The target was a GTP-binding protein from Ferroplasmaceae.

Target sequence: MVQKLIWKVTVTGKKNSGKSSIVSNAVYNTATQINSRGFIRKKVNTNFMSEDYDIDLLFLEMPYETLNQKFLSKSTFVLFVVDITDMESLQDAGKFISEYNGDMEIFLIATKSDMRYASQFWEPEISKLADKYGIVYFIYNKRDDFSGILRDIIGYALAKIYNPSK

Starting binder: GEREEIKKYLKKAGKKLAKGPPKVRRKGKKVLKYLNEIIDEMTDEEKAELLDKLKKMIKADLSPRIMLYILTGSAEYLKKKIEERKQ

In silico complex, binder last:
């Protein structure tokens, strides 16, 4: 029996952090469809712990500077995008997490790792923030496709079904 | 019995976690040590649920990071339930 899930995924972060690149790469080689509410849709079929899942991922890009609380609160999980060349993007992530952690599942994605020479922070700083709030982070290398990160994110989200945290 | 089966599958989980990144290995050792220590404080239902989870994770060959995530959640839940029973 195949379980059907619909997941609303907000992609947020500071202006120019690479949010559009994350969304674009998440749907790469998939027929992109915009539903009646402006979400970018990706269908995923996967097996997790011997169960088959059909998942509709509905991506909404929302700049941190203009967060819409109504749509944010409907998210299954949030991808907060930080740019390693811009310390303010990490500071914005810290503010967001301090306010919303516990209300929804948050993942950090660090972009522009190919520009390490111009970095203002790196993995130790990301890890410190993530460990403080118990969140999972990823370092995105644009030379790799996003599919591996997305697969891991989906795995973490599905694993929550098996965590009796309530 | 169930106690010995849980210990067996925790050992199997430990071998898988040992193949992960250093942080996963360190946290994995701590979580598994804790789960071993509290087996006798679990109810029969809690033991059965944990054992079922362990068997499924091993069968599915989950990545070390995701296995650690599930085990950490189980440990936190069990810790909370055990503490509630003591109050």

All structures and outcomes here were predicted rather than measured, and real binding may differ.

## Step 1: R65D/G73K

Binder R65 hydrogen-bonded to target Y156 and the Y137 backbone, while binder G73 only grazed target N163 and P164. Bearing R65D/G73K, the binder was predicted to bind less strongly than the starting design, which remained the baseline. K73 rested against target N163, but D65 lost the hydrogen bonds, probably being too short. The pairing left each edit's share uncertain.

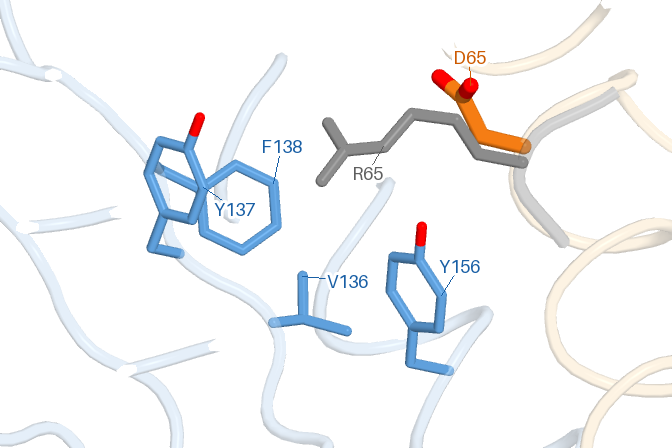
R65D beside target Y137, F138 and Y156, with the old side chain gray, the new one orange and target residues blue. These views use one predicted model apiece and draw its polar contacts as dashes; some don't hold up in repeat predictions, and the text doesn't count them.

## Step 2: I66V

I66, in the binder's fourth helix, lay against target F48, G155 and Y156. As a variant of the baseline, I66V was a stronger predicted binder and was carried forward. Valine kept target G155 and Y156 but gave up F48. Binder S63 gained a hydrogen bond to target D152, and binder R65 met target F138, suggesting that the smaller side chain let the helix settle more snugly.

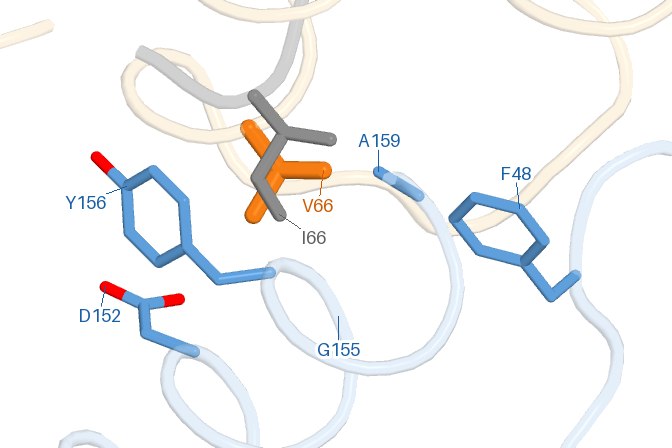
I66V among target F48, G155 and Y156.

## Step 3: Y69M

Binder Y69 covered target Y156, A159 and K160. With Y69M, predicted affinity fell far below the baseline's. The binder could no longer be placed reliably, perhaps because flexible methionine could not replace a broad, rigid ring on this helical surface.

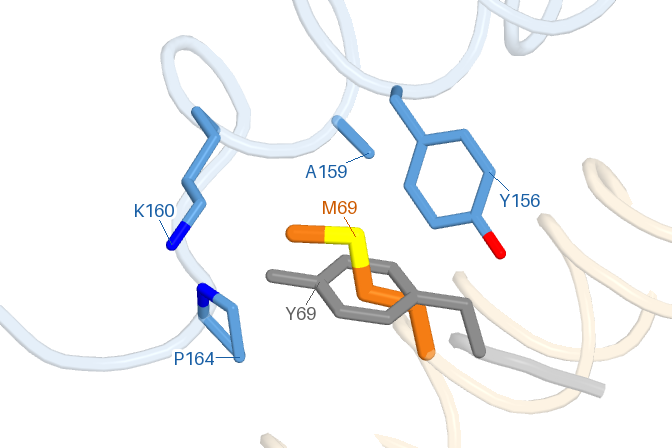
Y69M facing target Y156, A159 and K160.

## Step 4: K23V/K56E

Binder K23 brushed target S127 and D131, and binder K56 leaned on target M49. With K23V/K56E, the binder ended up binding worse in the prediction. V23 made no lasting contact, while E56 kept target M49 and hydrogen-bonded to S50. Binder K27 gained a salt bridge to target D131, but binder V66 and I70 lost target Y156 and F48 respectively, which may have outweighed the polar gains.

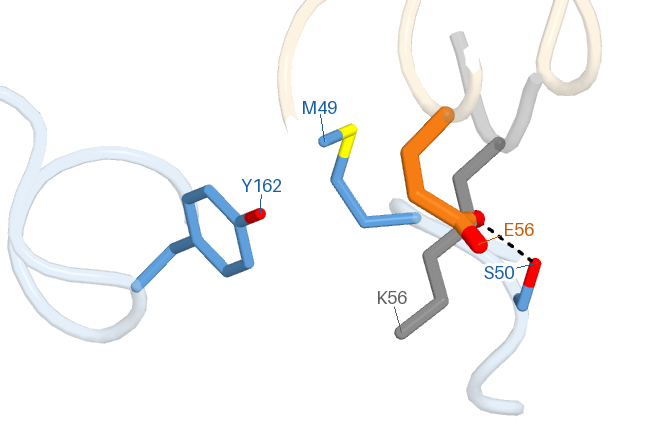
K56E near target M49 and S50.

## Step 5: K56A/R65A

Binder K56 touched target M49, while binder R65 bonded to the target's Y137 backbone and lay along F138 and Y156. The modeled complex suggested that K56A/R65A loosened binding greatly. No dependable arrangement emerged. Alanine presumably lacked the reach for these contacts, though the two losses could not be separated.

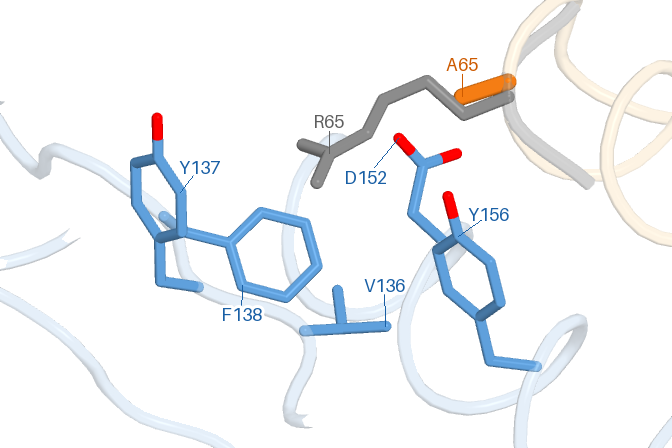
R65A beside target Y137, F138 and Y156.

## Step 6: K56E

This step changed only K56, the third-helix binder residue against target M49. Bearing K56E, the binder was expected to bind less strongly than the baseline. Glutamate still touched target M49, so contacts did not explain the decline; the reversed charge may have mattered. This edit could therefore have accounted for the loss in step 4.

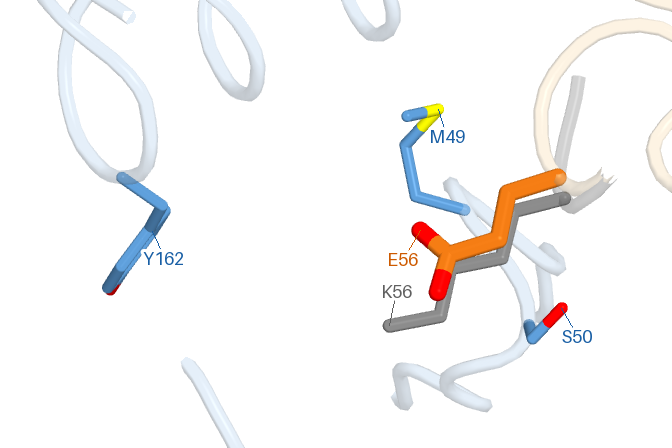
K56E near target M49, S50 and Y162.

## Step 7: R65Q

Binder R65 spanned target Y137, F138 and Y156. As a variant of the baseline, R65Q was a far weaker predicted binder. Glutamine stayed against target Y156 and bonded to it through the binder's backbone, but lost Y137 and F138. A shorter, neutral side chain apparently could not bridge from the target's helix to its strand.

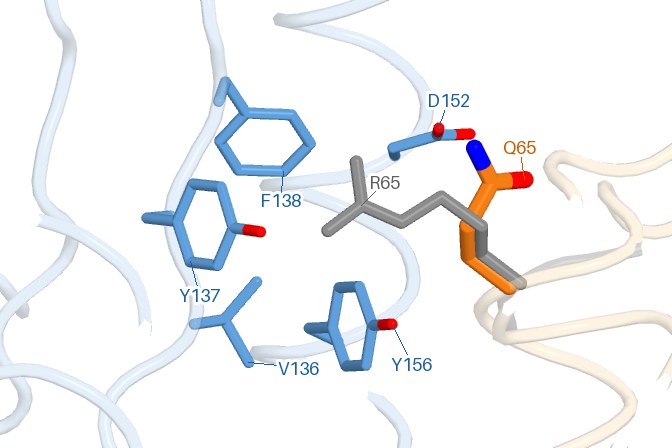
R65Q beside target Y137, F138 and Y156.

## Step 8: E49W/R65V

Binder E49 had no regular target partner, whereas binder R65 engaged target Y137, F138 and Y156. With E49W/R65V, computed affinity dropped sharply. The binder's position became uncertain. Valine, short and without a side-chain hydrogen-bond donor, was the likelier cause, although the tryptophan's effect was not isolated.

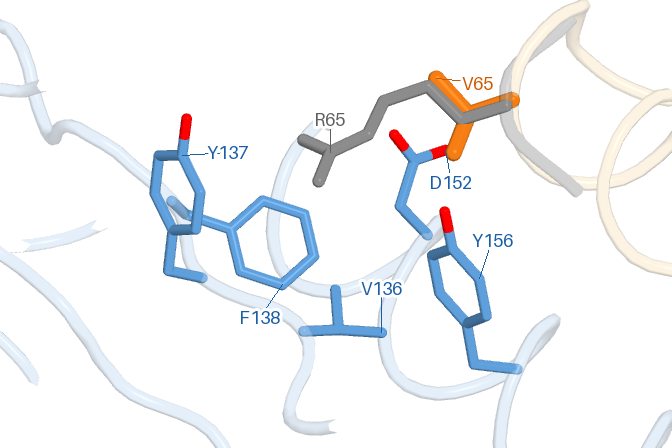
R65V, laid onto the baseline's pose, near target Y137, F138 and Y156.

## Step 9: K53Y/Y77F

Binder K53 hydrogen-bonded to the backbone of target K166, and binder Y77 rested on target S165 and K166. K53Y/Y77F left the binder binding worse in the model. Y53 met target M49 and P164, but F77 only skimmed S165. Binder residues 53 and 74 both lost their bonds to target K166, so a looser hold on the target's tail may have been responsible.

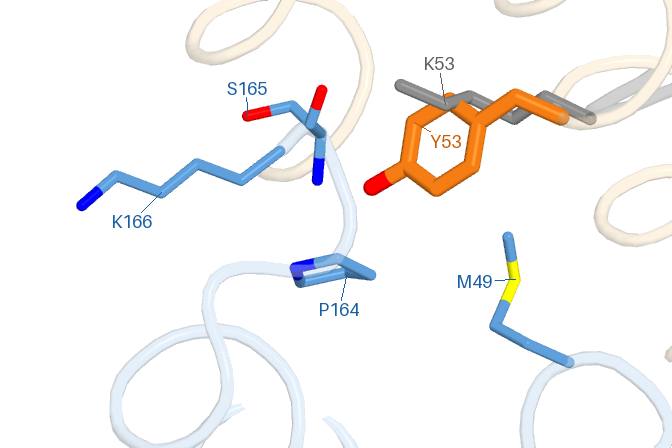
K53Y between target M49, P164 and K166.

## Step 10: K56L

Binder K56 still lay against target M49. The modeling suggested that K56L loosened binding severely. No credible complex formed, although leucine would ordinarily suit a methionine neighbor. Taken with K56E, this hinted that lysine's length and positive charge mattered more than hydrophobicity.

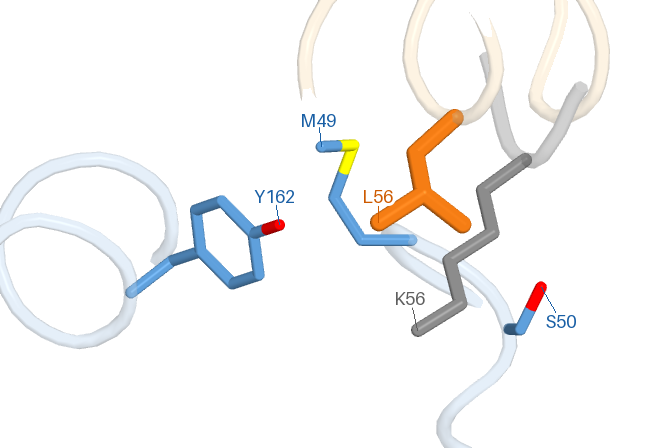
K56L near target M49 and S50.

## Step 11: G73R

Binder G73 made only glancing contact with target P164 and S165. Bearing G73R, the binder was predicted to bind more strongly, and it became the baseline. Arginine lay against both residues and hydrogen-bonded to the backbones of target A159 and N163. Its guanidinium group probably suited the exposed carbonyls where the target's last helix ended.

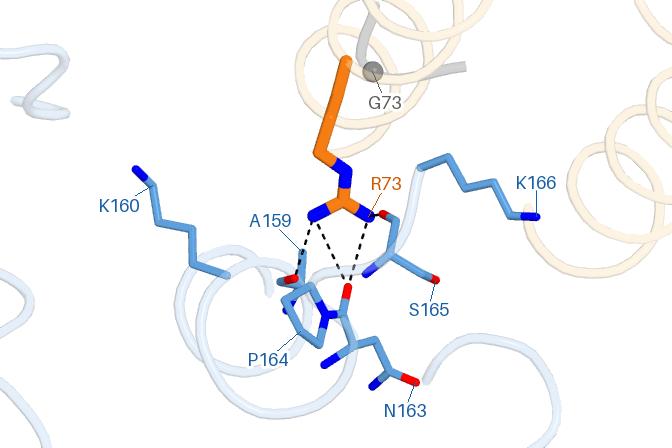
G73R alongside target A159, N163, P164 and S165.

## Step 12: M57F

Binder M57 sat against target M49. As a variant of the baseline, M57F was an about equally effective binder in the prediction, and was not kept. Phenylalanine preserved that contact, while binder K53 lost its bond to target K166. The extra bulk seemed to add little.

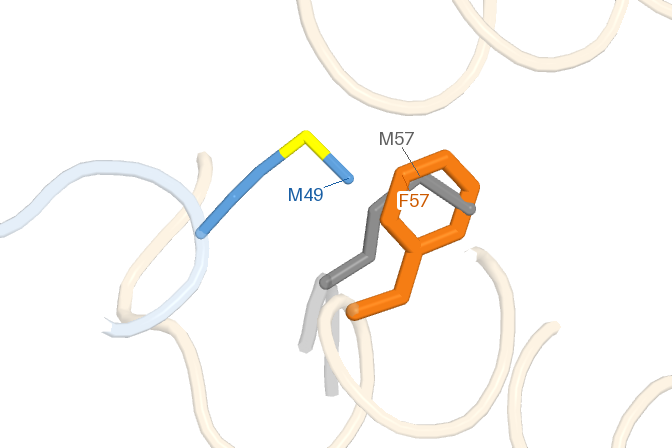
M57F next to target M49.

## Step 13: S63I

S63, in the loop before the binder's fourth helix, hydrogen-bonded to target D152. With S63I, expected affinity was lowered substantially. The prediction settled on no clear placement. Isoleucine removed the hydroxyl and likely crowded the aspartate with a nonpolar group.

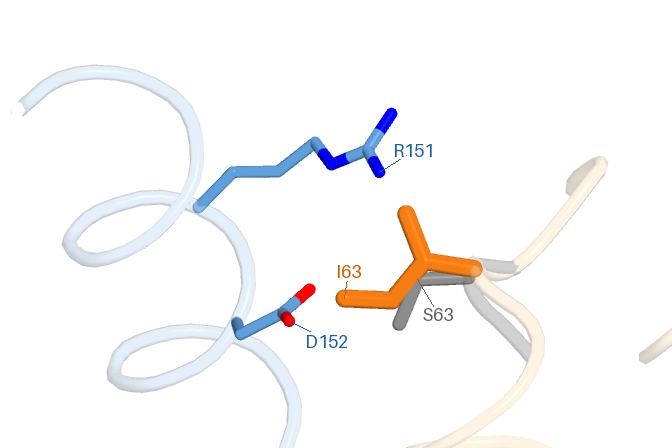
S63I, laid onto the baseline's pose, near target R151 and D152.

## Step 14: S74W

Binder S74 hydrogen-bonded to the backbone of target K166. With S74W, the binder ended up binding much worse in the model. Tryptophan reached target P164, but the K166 bond vanished, as did binder K53's bond to that residue and binder R73's to target N163. The large ring may have displaced the target's tail.

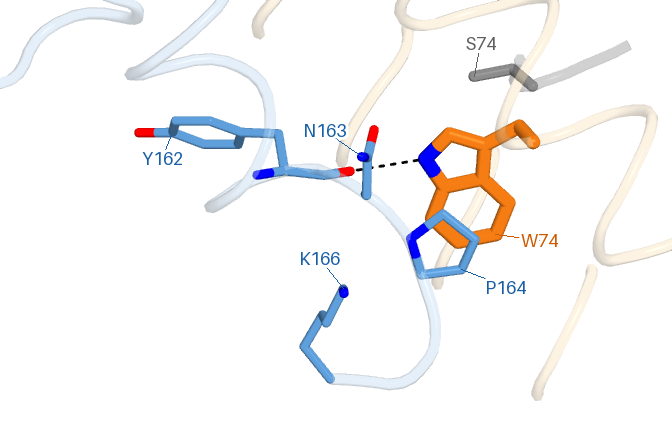
S74W beside target N163, P164 and K166.

## Step 15: R65D

Binder R65, still engaging target Y137, F138 and Y156, now became aspartate alone. The modeled complex suggested that R65D loosened binding. D65 kept only a bond from its backbone to target Y156 and sat near the like-charged target D152. Repulsion may have contributed, but neutral glutamine had cost more against its own baseline, so losing arginine's contacts was the likelier common cause.

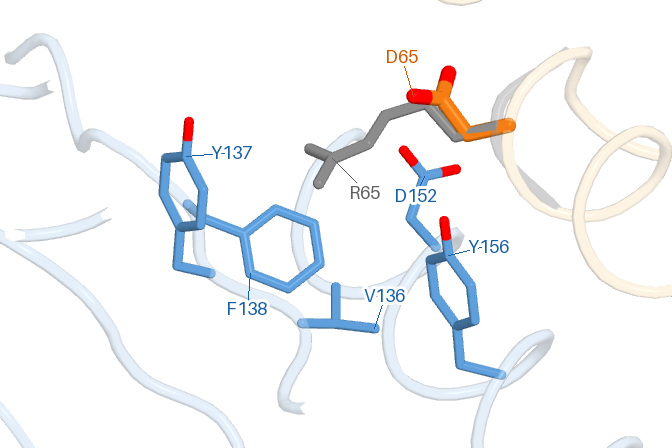
R65D near target Y137, F138, D152 and Y156.

## Step 16: A60M/V66Q

Binder A60 lightly touched target N47 and M49, and binder V66 nestled against target G155 and Y156. Bearing A60M/V66Q, the binder was predicted to bind far less strongly. It had no well-defined position on the target. Longer, polar glutamine plausibly fitted poorly where valine had sat, but methionine may have shared the blame.

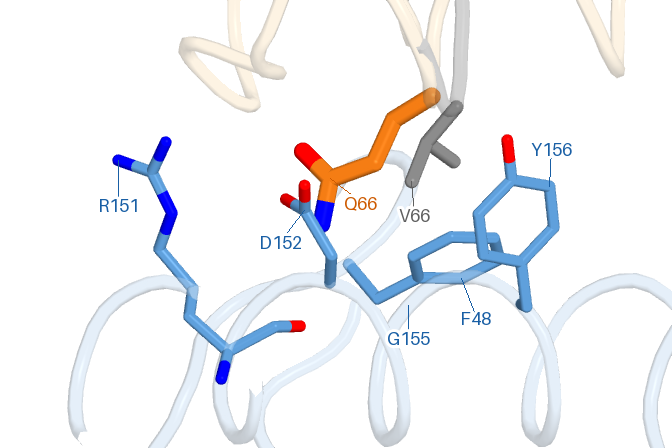
V66Q, laid onto the baseline's pose, among target F48, G155 and Y156.

## Step 17: E2K/K59H

Binder E2 had no persistent target contact, and binder K59 just reached target S50. As a variant of the baseline, E2K/K59H was a stronger predicted binder and was kept. K2 remained unengaged and H59 merely grazed target N47. Binder D61 gained a salt bridge with target R151, while binder K53 lost its bond to target K166 and binder M57 left target M49. Any benefit seemed indirect and could not be assigned to either edit.

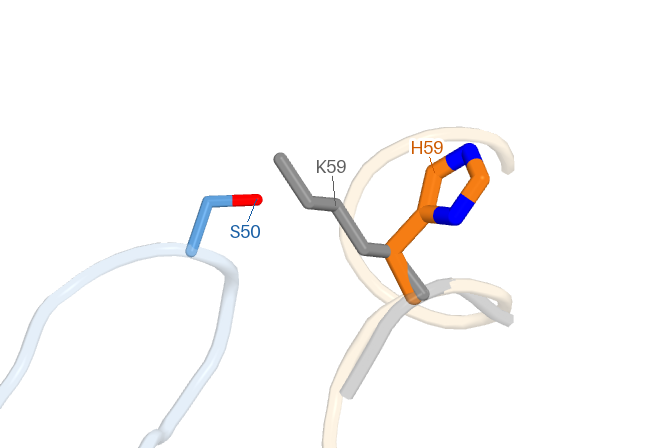
K59H near target S50.

## The resulting design

The best design carried E2K/K59H/I66V/G73R. It had a confidently modeled interface and was predicted to bind far better than the start.

Final binder: GKREEIKKYLKKAGKKLAKGPPKVRRKGKKVLKYLNEIIDEMTDEEKAELLDKLKKMIHADLSPRVMLYILTRSAEYLKKKIEERKQ

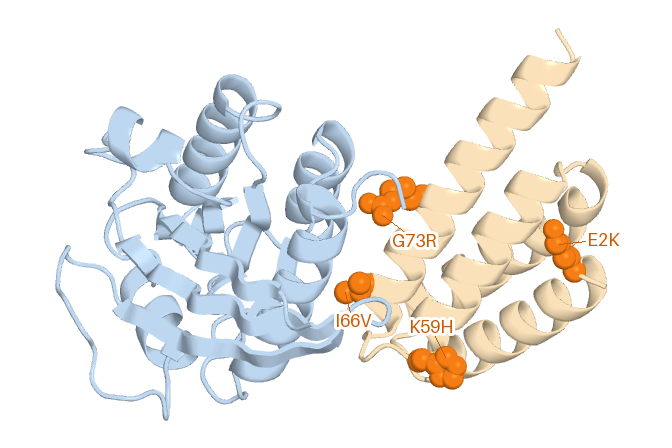
The final complex, with the target pale blue, the binder pale orange and side chains differing from the start as orange spheres.

## What the target wanted

The predictions favored an interface carried by the binder's fourth helix: arginine at 65 for target Y137, F138 and Y156, compact valine at 66 against target G155 and Y156, and tyrosine at 69 across target Y156, A159 and K160. Arginine at 73 bonded to the backbone of target A159, N163 and, finally, K166.

Around this core, the predictions favored small, polar serine at binder positions 63, facing target D152, and 74, near the target's tail, along with lysine at 56 against target M49. Binder L62 and I70 supplied nonpolar contact with target F48, and binder D61 paired with target R151, though none of these was varied.

The changes to avoid, by the same predictions, were shortening binder R65, removing the ring at 69, putting bulky hydrophobic residues at 63 or 74, and placing glutamate or leucine at 56.